Client: The target is a carboxymuconolactone decarboxylase-like domain-containing protein from Actinomycetes.

Target sequence: MRIDDVDPADMSAAQRELYDIYTTGRRVAPESPFSLVGADGRLLGPPAVWVISPAFGKALQHIGSAVRYDSRLPVRAREIAILLVGHHHRSAFELYAHERAGAAAGLTAEDLAALAETREPSGLSEVEACVFRTTTRIVDRGTLDGDEYKDAEGVLGAEGLFELVTIVGYYNMVAWQLAVFDIQPPA

Starting binder sequence: GESTERLRALMAKLAELAQEFSRKFRAGDPDADKVLIQAFSAYYQILDRARDVRDDDDGDDFDDDVEEALEIAENADFLMMMIIFGGN

Structure prediction before any mutation:
């Protein structure tokens, strides 16, 4: 990782608050075998970077939760968008996680292969096909033309389109953080 | 509460799958990927159920079942992050 992580012993009160959120989420599963910390108590993955700026890290946690938990877009549609972003960045980390998440949401190996080639999988619902086209256009050009906008809004609604744009933006940002700071999975 | 009993069962299932994934991944077992897919499936069910508990609330601001459901969903988020980022 290209940025120095924060030793738990040296954390500010604000950093400690965020650290405690990430490390004490076992209240419902108290004997969980997993932790977001390595053997030395240091955070792993993107949380290790987010805690460096705890106000931004807390905001990022809230956005991530909304994307995963509060979006009205179907799970398959969201995974299609995320995979298209992951392939655009060639983000090995995002692709590893989200190919498996996509499979759990019902994307077949053929579907995943099509997404890797930016080719529309067969048999998508109207919403899913719209998400595929709209995400591809946003990723490629950074915007939609008037007809593309009317099509996307007509299928997704204004709220669904706003959520899609936000999801795409969020995963672009995470992909940039993983790349710029060289965030690696632990050994 | 009774409305969150299913969520607690799903969370226990996710924790079990996380342990199985960790063991298979460290052993180099190719079935680790299948277990991870099952973990994501349980995770999605937790999120859907928690959303249902929140959305079925009759508008009162303080509800112990809604609070527990959101806490379970947040813990499931963290467990999935640990599975993925922990490299197990």
């Amino acid at each position: 990782m290209r940025i120095d992580d924060v030793d738990p012993a040296d954390m500010s009160a604000a950093q400690r608050e965020l650290y405690d959120i990430y490390t004490t989420g076992r209240r419902v599963a108290p004997e969980s075998p997993f932790s977001l910390v390595g053997a030395d108590g240091r955070l792993l993955g993107p949380p290790a970077v987010w805690v460096i700026s705890p106000a931004f890290g807390k905001a990022l946690q809230h956005i991530g939760s909304a994307v995963r938990y509060d979006s009205r877009l179907p799970v398959r549609a969201r995974e299609i968008a995320i995979l298209l972003v992951g392939h655009h960045h060639r983000s090995a980390f995002e692709l590893y996680a989200h190919e498996r998440a996509g499979a759990a949401a019902g994307l077949t190996a053929e579907d995943l292969a099509a997404l890797a080639e930016t080719r529309e999988p067969s048999g998508l619902s109207e919403v899913e096909a719209c998400v595929f086209r709209t995400t591809t256009r946003i990723v490629d050009r950074g915007t939609l033309d008037g007809d593309e906008y009317k099509d996307a809004e007509g299928v997704l609604g204004a709220e669904g389109l706003f959520e899609l744009v936000t999801i795409v933006g969020y995963y672009n940002m995470v992909a940039w953080q993983l790349a710029v700071f060289d965030i690696q999975p632990p050994a | 509460g009774e409305s969150t009993e299913r969520l607690r069962a799903l969370m226990a299932k996710l924790a079990e799958l996380a342990q199985e994934f960790s063991r298979k991944f460290r052993a180099g077992d190719p079935d680790a990927d299948k277990v991870l897919i099952q973990a994501f499936s349980a995770y999605y069910q937790i999120l859907d159920r928690a959303r249902d508990v929140r959305d079925d609330d009759d508008g009162d601001d303080f509800d112990d079942d809604v609070e527990e459901a959101l806490e379970i969903a947040e813990n499931a988020d963290f467990l999935m992050m640990m599975i993925i980022f922990g490299g197990n």

Consultant: Every binding verdict here rests on predicted structures, so both structures and outcomes are computed rather than measured.

Client: Binder Q19 touches target P33, binder D33 forms a salt bridge with target R100, and binder F40 rests on target R100 and A101. Is predicted binding better after Q19E+D33M+F40H, or not?

Consultant: Not. It's far worse, with no reliable pose. Losing a charge pair and a greasy contact together may explain it.

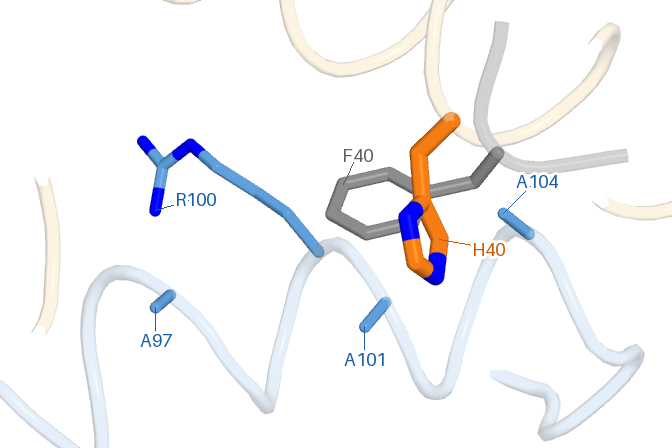
Binder mutation F40H near target R100 and A101, with the old side chain gray, the new one orange and target residues blue. Only one of the repeated predictions is pictured each time, with dashes for its possible hydrogen bonds; only those that persist from model to model count as bonds in the text.

Client: Besides F40's contacts, binder R51 hydrogen-bonds to target Y69's backbone, while binder I72 has no steady partner. Describe the predicted binding consequence of F40Q+R51L+I72W.

Consultant: Decline. It's steep, and no pose is convincing. Polar glutamine may suit F40's site poorly, but any of the three could be responsible.

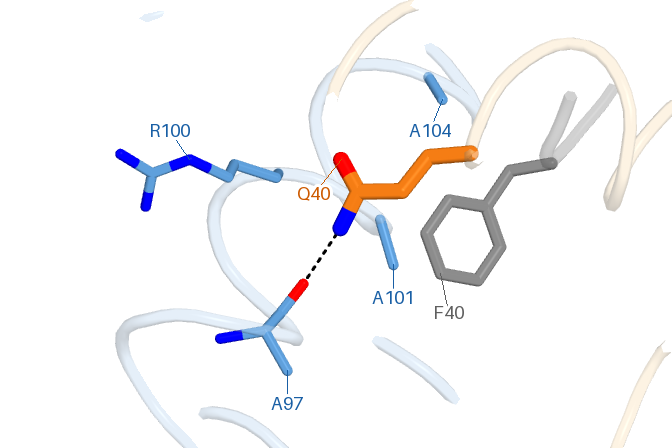
Binder mutation F40Q beside target A97, R100, A101 and A104.

Client: Binder L36 lies against target Y96 and R100, near D33's salt bridge. Hypothetically, would Q19W+D33S+L36R make binding worse or better?

Consultant: Much worse in the prediction, with no dependable placement. Removing an acid and adding arginine beside target R100 plausibly turns attraction into repulsion.

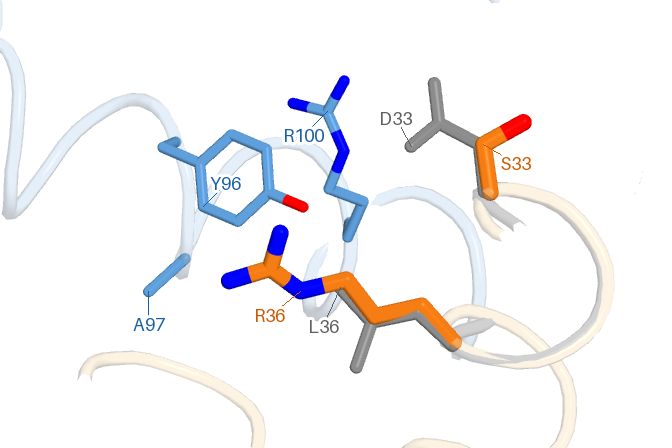
Binder mutations L36R and D33S, overlaid on the earlier pose, near target Y96 and R100.

Client: Binder L47 and R51 contact target Y69, and binder M82 touches target F34, S35 and L36. Should I expect L47V+R51H+M82Q to boost binding?

Consultant: Yes, a large boost is predicted, making this the current lead. Binder V47 and H51 both touch target Y69, with the backbone bond retained. Binder Q82 hydrogen-bonds to target S32 and F34's backbone. An amide may suit that loop, though the three share the credit.

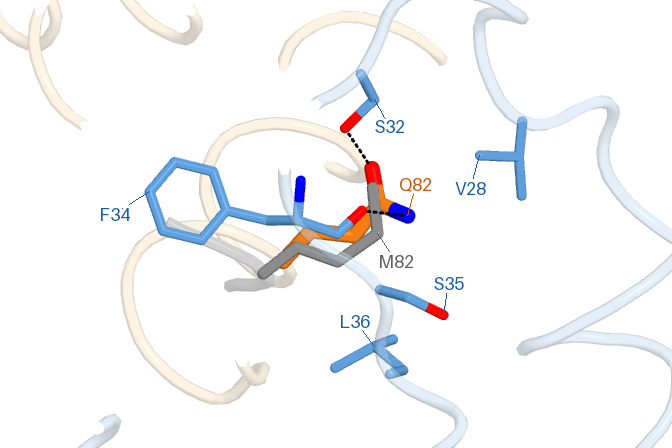
Binder mutation M82Q beside target S32, F34, S35 and L36.

Client: Binder Y43 only grazes target R68 and Y69. Tell me plainly whether Y43E helps or harms predicted binding.

Consultant: Helps, and it joins the current lead. Binder E43 forms a salt bridge with target R68 and a hydrogen bond with Y69. Charge complementarity probably contributes, although the pose also shifts.

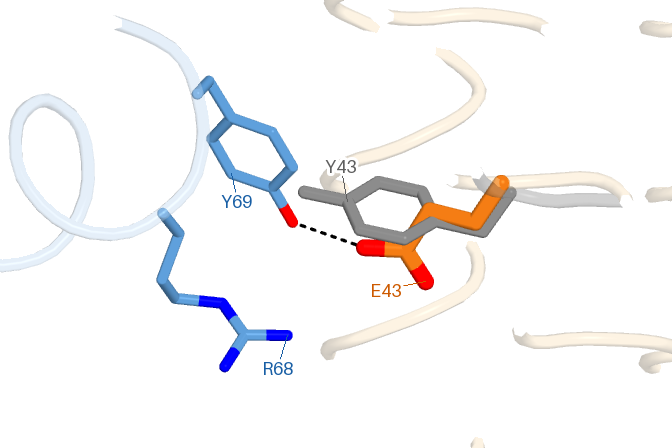
Binder mutation Y43E beside target R68 and Y69.

Client: Binder F85 nestles among target L44, G45, P46, F93 and I183 through P185. Does F85I sacrifice predicted binding strength?

Consultant: Yes, a great deal. Isoleucine no longer reaches target L44, Q184 or P185, suggesting this pocket needs a broad ring to fill it.

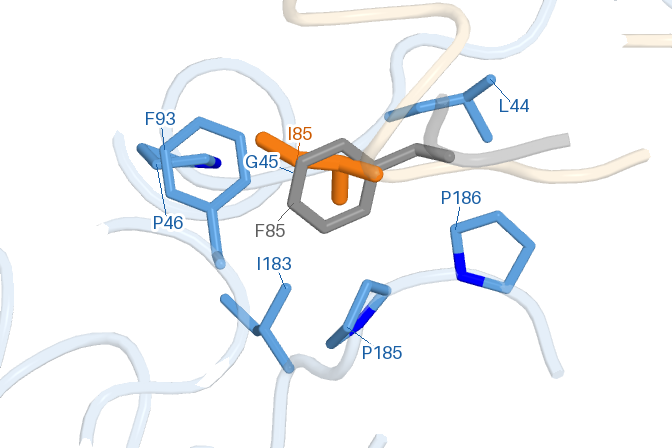
Binder mutation F85I among target L44, P46, F93, I183 and P185.

Client: Binder D33 now bonds to target Y96 as well as R100, and binder G86 skims target L44 and P186. Is predicted binding better after D33Y+G86M, or not?

Consultant: Not. It's far worse, without a trustworthy pose. Tyrosine cannot replace the acid's charge, and methionine may crowd the target's loops.

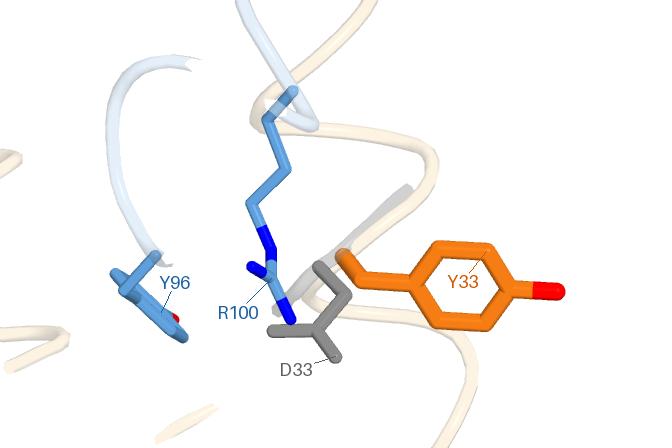
Binder mutation D33Y near target Y96 and R100.

Client: Binder S41 scarcely meets target A104. What is the predicted binding consequence of S41A?

Consultant: Decline. It's a large one, though alanine makes the same faint contact. Binder D33's bond to target Y96 disappears, but the local contacts don't explain the drop.

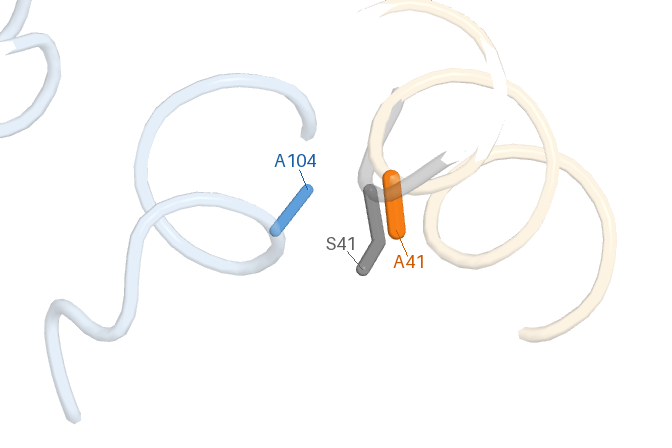
Binder mutation S41A beside target A104.

Client: Binder E74 hydrogen-bonds to target Q61 and leans on Y69, while binder G87 brushes target L44. Would E74Y+G87M make predicted binding worse or better?

Consultant: Far worse. Binder Y74 keeps both partners, and binder M87 reaches target Y96. Losing an acid near target R68, or a flexible glycine, may outweigh the added packing.

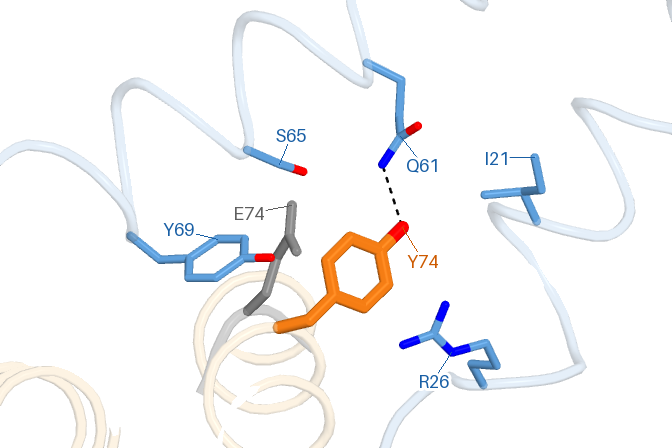
Binder mutation E74Y near target Q61, S65 and Y69, with the old binder overlaid on the new pose.

Client: Binder A73 hardly reaches target Y69. Should I expect A73L to boost binding?

Consultant: Yes, a boost is predicted, and the current lead takes it on. Leucine packs against target Y69, and its backbone hydrogen-bonds to that residue. Covering the ring seems to outweigh the bonds to it that binder E43 and H51 lose.

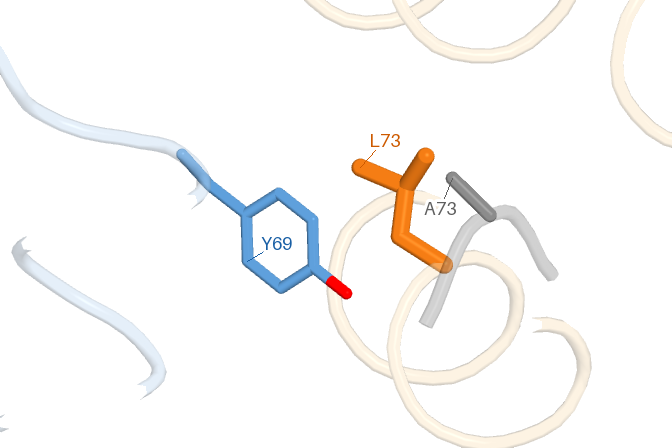
Binder mutation A73L beside target Y69.

Client: Binder Q19 now just brushes target A29 and P30, while binder D33 and F40 still hold target R100. Tell me plainly whether Q19W+D33L+F40Y helps or harms predicted binding.

Consultant: Harms, severely, and no credible pose emerges. Removing D33 is a recurring suspect, but it never changes alone.

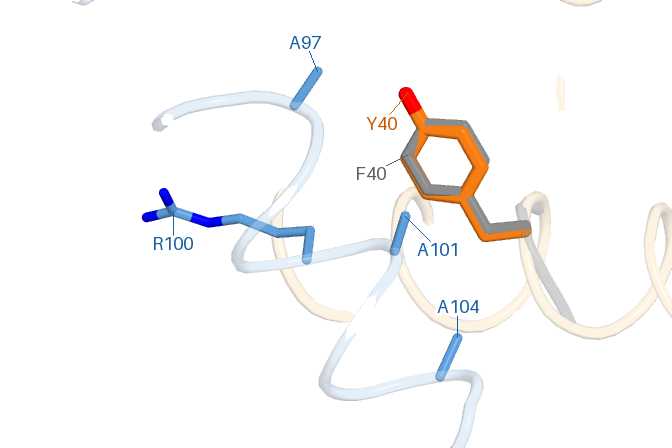
Binder mutation F40Y beside target A97, R100, A101 and A104.

Client: Binder S22 has no steady contact, binder E68 touches target R27, and binder F85 fills its pocket. Does S22N+E68D+F85M sacrifice predicted strength?

Consultant: Yes, heavily. Binder N22 gains target F34, but binder D68 loses its partner, and binder M85 keeps only target L44, G45 and F93. An underfilled pocket is again a plausible cause.

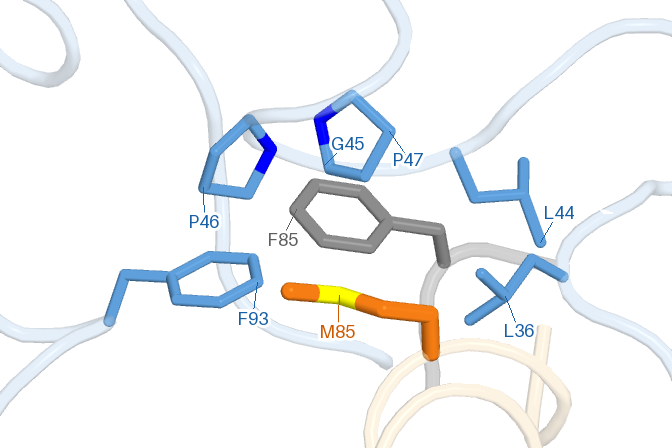
Binder mutation F85M near target L44, G45 and F93, with the old binder overlaid on the new pose.

Client: Binder A76 grazes target V28, and binder F78 sits against target Y22, L43 and P47. Is predicted binding better after A76K+F78S, or not?

Consultant: Not. It's much worse, and the pose moves. Binder K76 bonds to target F34's backbone, while binder S78 touches target R68 instead of the ring's former partners. Abandoning that hydrophobic patch is probably costly.

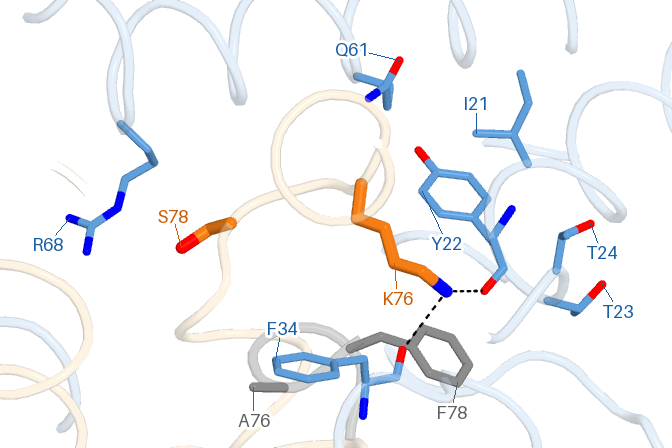
Binder mutations F78S and A76K near target Y22, F34 and R68, with the old binder overlaid on the new pose.

Client: Binder D33 engages target Y96 and R100, and binder E74 now engages target Q61, S65, R68 and Y69. Give me a verdict on the predicted binding consequence of D33N+E74G.

Consultant: Decline. It's large, with a shifted pose. Binder N33 retains only a hydrogen bond to target R100, and glycine makes almost no contact. Losing both salt bridges likely hurts, and glycine may loosen the helix.

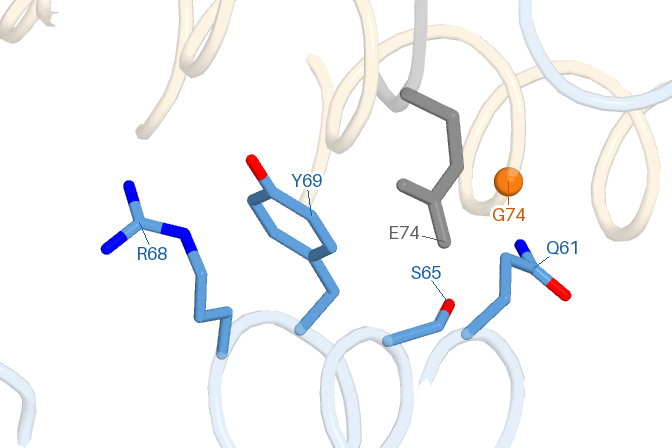
Binder mutation E74G beside target Q61, S65, R68 and Y69.

Client: Binder Y44 covers target V75, A104 and A105 and hydrogen-bonds to E79 and A101's backbone. Binder F85 occupies the target F93 pocket. Hypothetically, would Y44Q+F85L make binding worse or better?

Consultant: Worse, the prediction says. Binder Q44 keeps everything except the bond to target E79, while binder L85 loses target G45, P46 and L178. That fits a preference for phenylalanine, without isolating it.

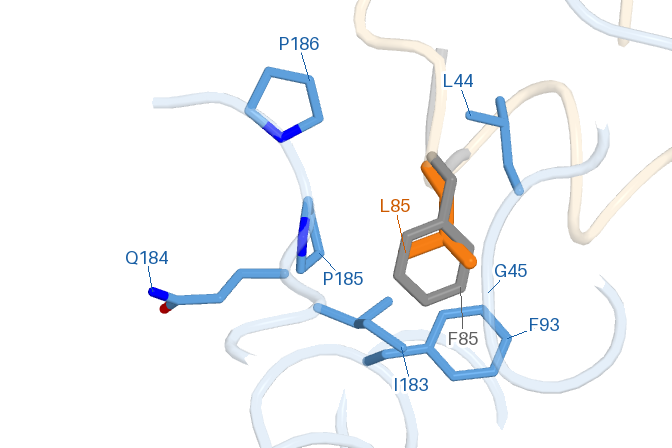
Binder mutation F85L among target L44, F93, I183 and P185.

Client: Binder M81 rests on target P47 and F93. Should I expect M81E to boost binding?

Consultant: No, expect essentially no change, so the current lead stands. Glutamate touches the same pair, perhaps through its carbon stem.

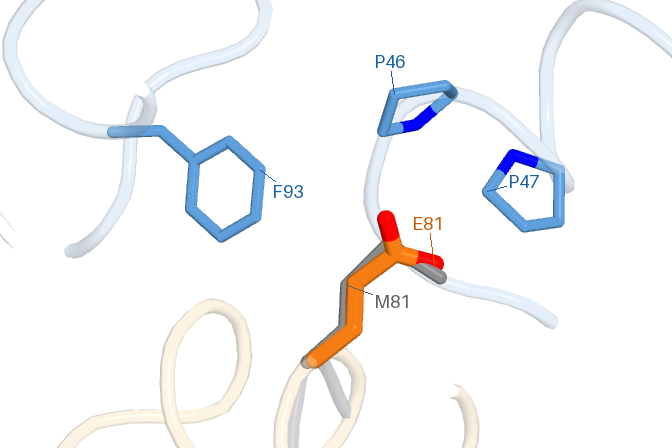
Binder mutation M81E near target P46, P47 and F93.

Client: Back to binder Y44, with its packing and hydrogen bonds. Plainly, does Y44I help or harm predicted binding?

Consultant: Neither, really, and it isn't kept. Isoleucine gives up the hydrogen bonds but still covers target V75, A104 and A105, suggesting nonpolar packing is enough here.

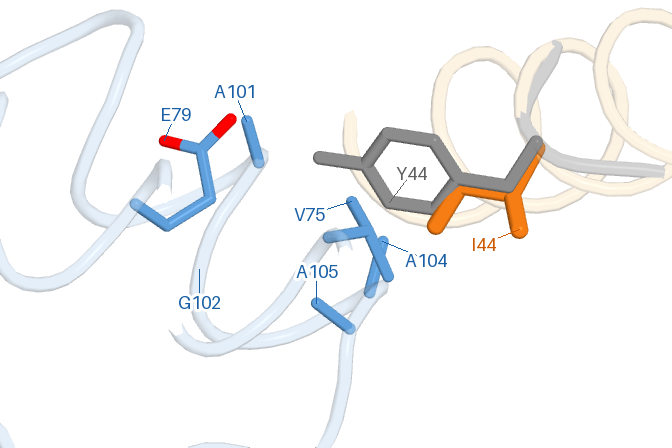
Binder mutation Y44I near target V75, E79, A104 and A105.

Client: Binder L70 lightly touches target Y69, and binder G86 skims target L44 and P186. Does L70Y+G86A sacrifice predicted strength?

Consultant: No, predicted strength improves, and both mutations enter the current lead. Binder Y70 lies against target Y69 and D70 and hydrogen-bonds to D70, while binder A86 still makes little contact. Tyrosine's reach may help, as may alanine's preference for helices.

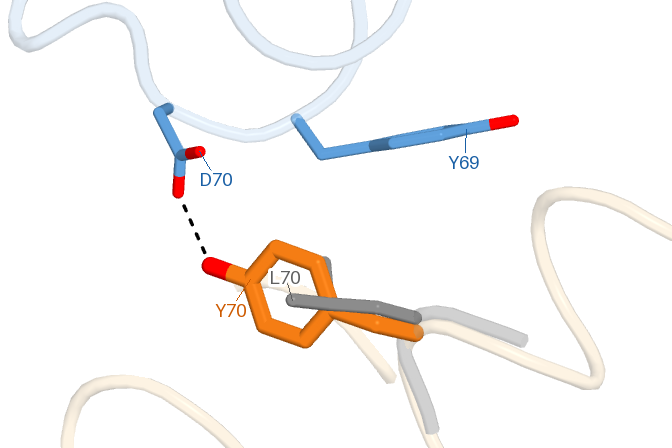
Binder mutation L70Y beside target Y69 and D70.

Client: Which design comes out best, and what does this target want?

Consultant: The best carries Y43E+L47V+R51H+L70Y+A73L+M82Q+G86A. It has a confidently modelled interface and is predicted to bind far better than the start.

Final sequence: GESTERLRALMAKLAELAQEFSRKFRAGDPDADKVLIQAFSAEYQIVDRAHDVRDDDDGDDFDDDVEEAYEILENADFLMMQIIFAGN

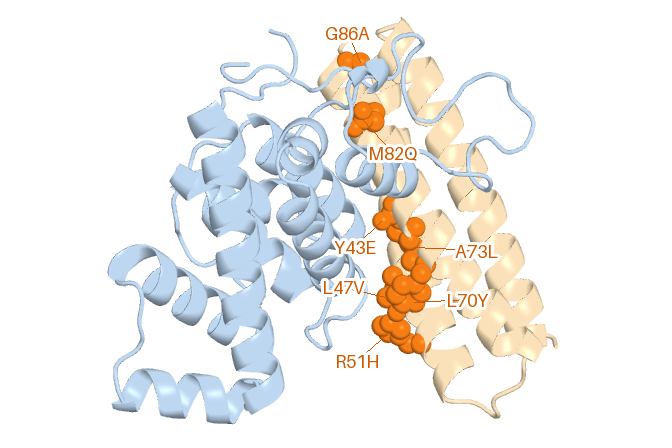
The final complex, with the target pale blue, the binder pale orange and side chains that differ from the start as orange spheres.

Consultant: The predictions favor an interface carried by the binder's second and third helices. Binder F85 is best left aromatic in the target F93 pocket, and binder F78 appears to need hydrophobic bulk against target Y22 and P47. Target Y69 is well served by a ring of binder residues: V47, H51, Y70 and L73.

Acids suit the target's arginines, with binder D33 at R100 and binder E74 and D77 at R68. Binder E43 helps when introduced, though it is not among the final contacts. Binder L36, I37 and F40 supply nonpolar packing around target R100, although the evidence for them is indirect.

Binder position 44 accepts tyrosine or isoleucine, and 81 accepts methionine or glutamate. The predictions argue against shrinking F85 or replacing S41 with alanine and, less certainly, against removing the acids at 33 and 74 or altering F40 or F78.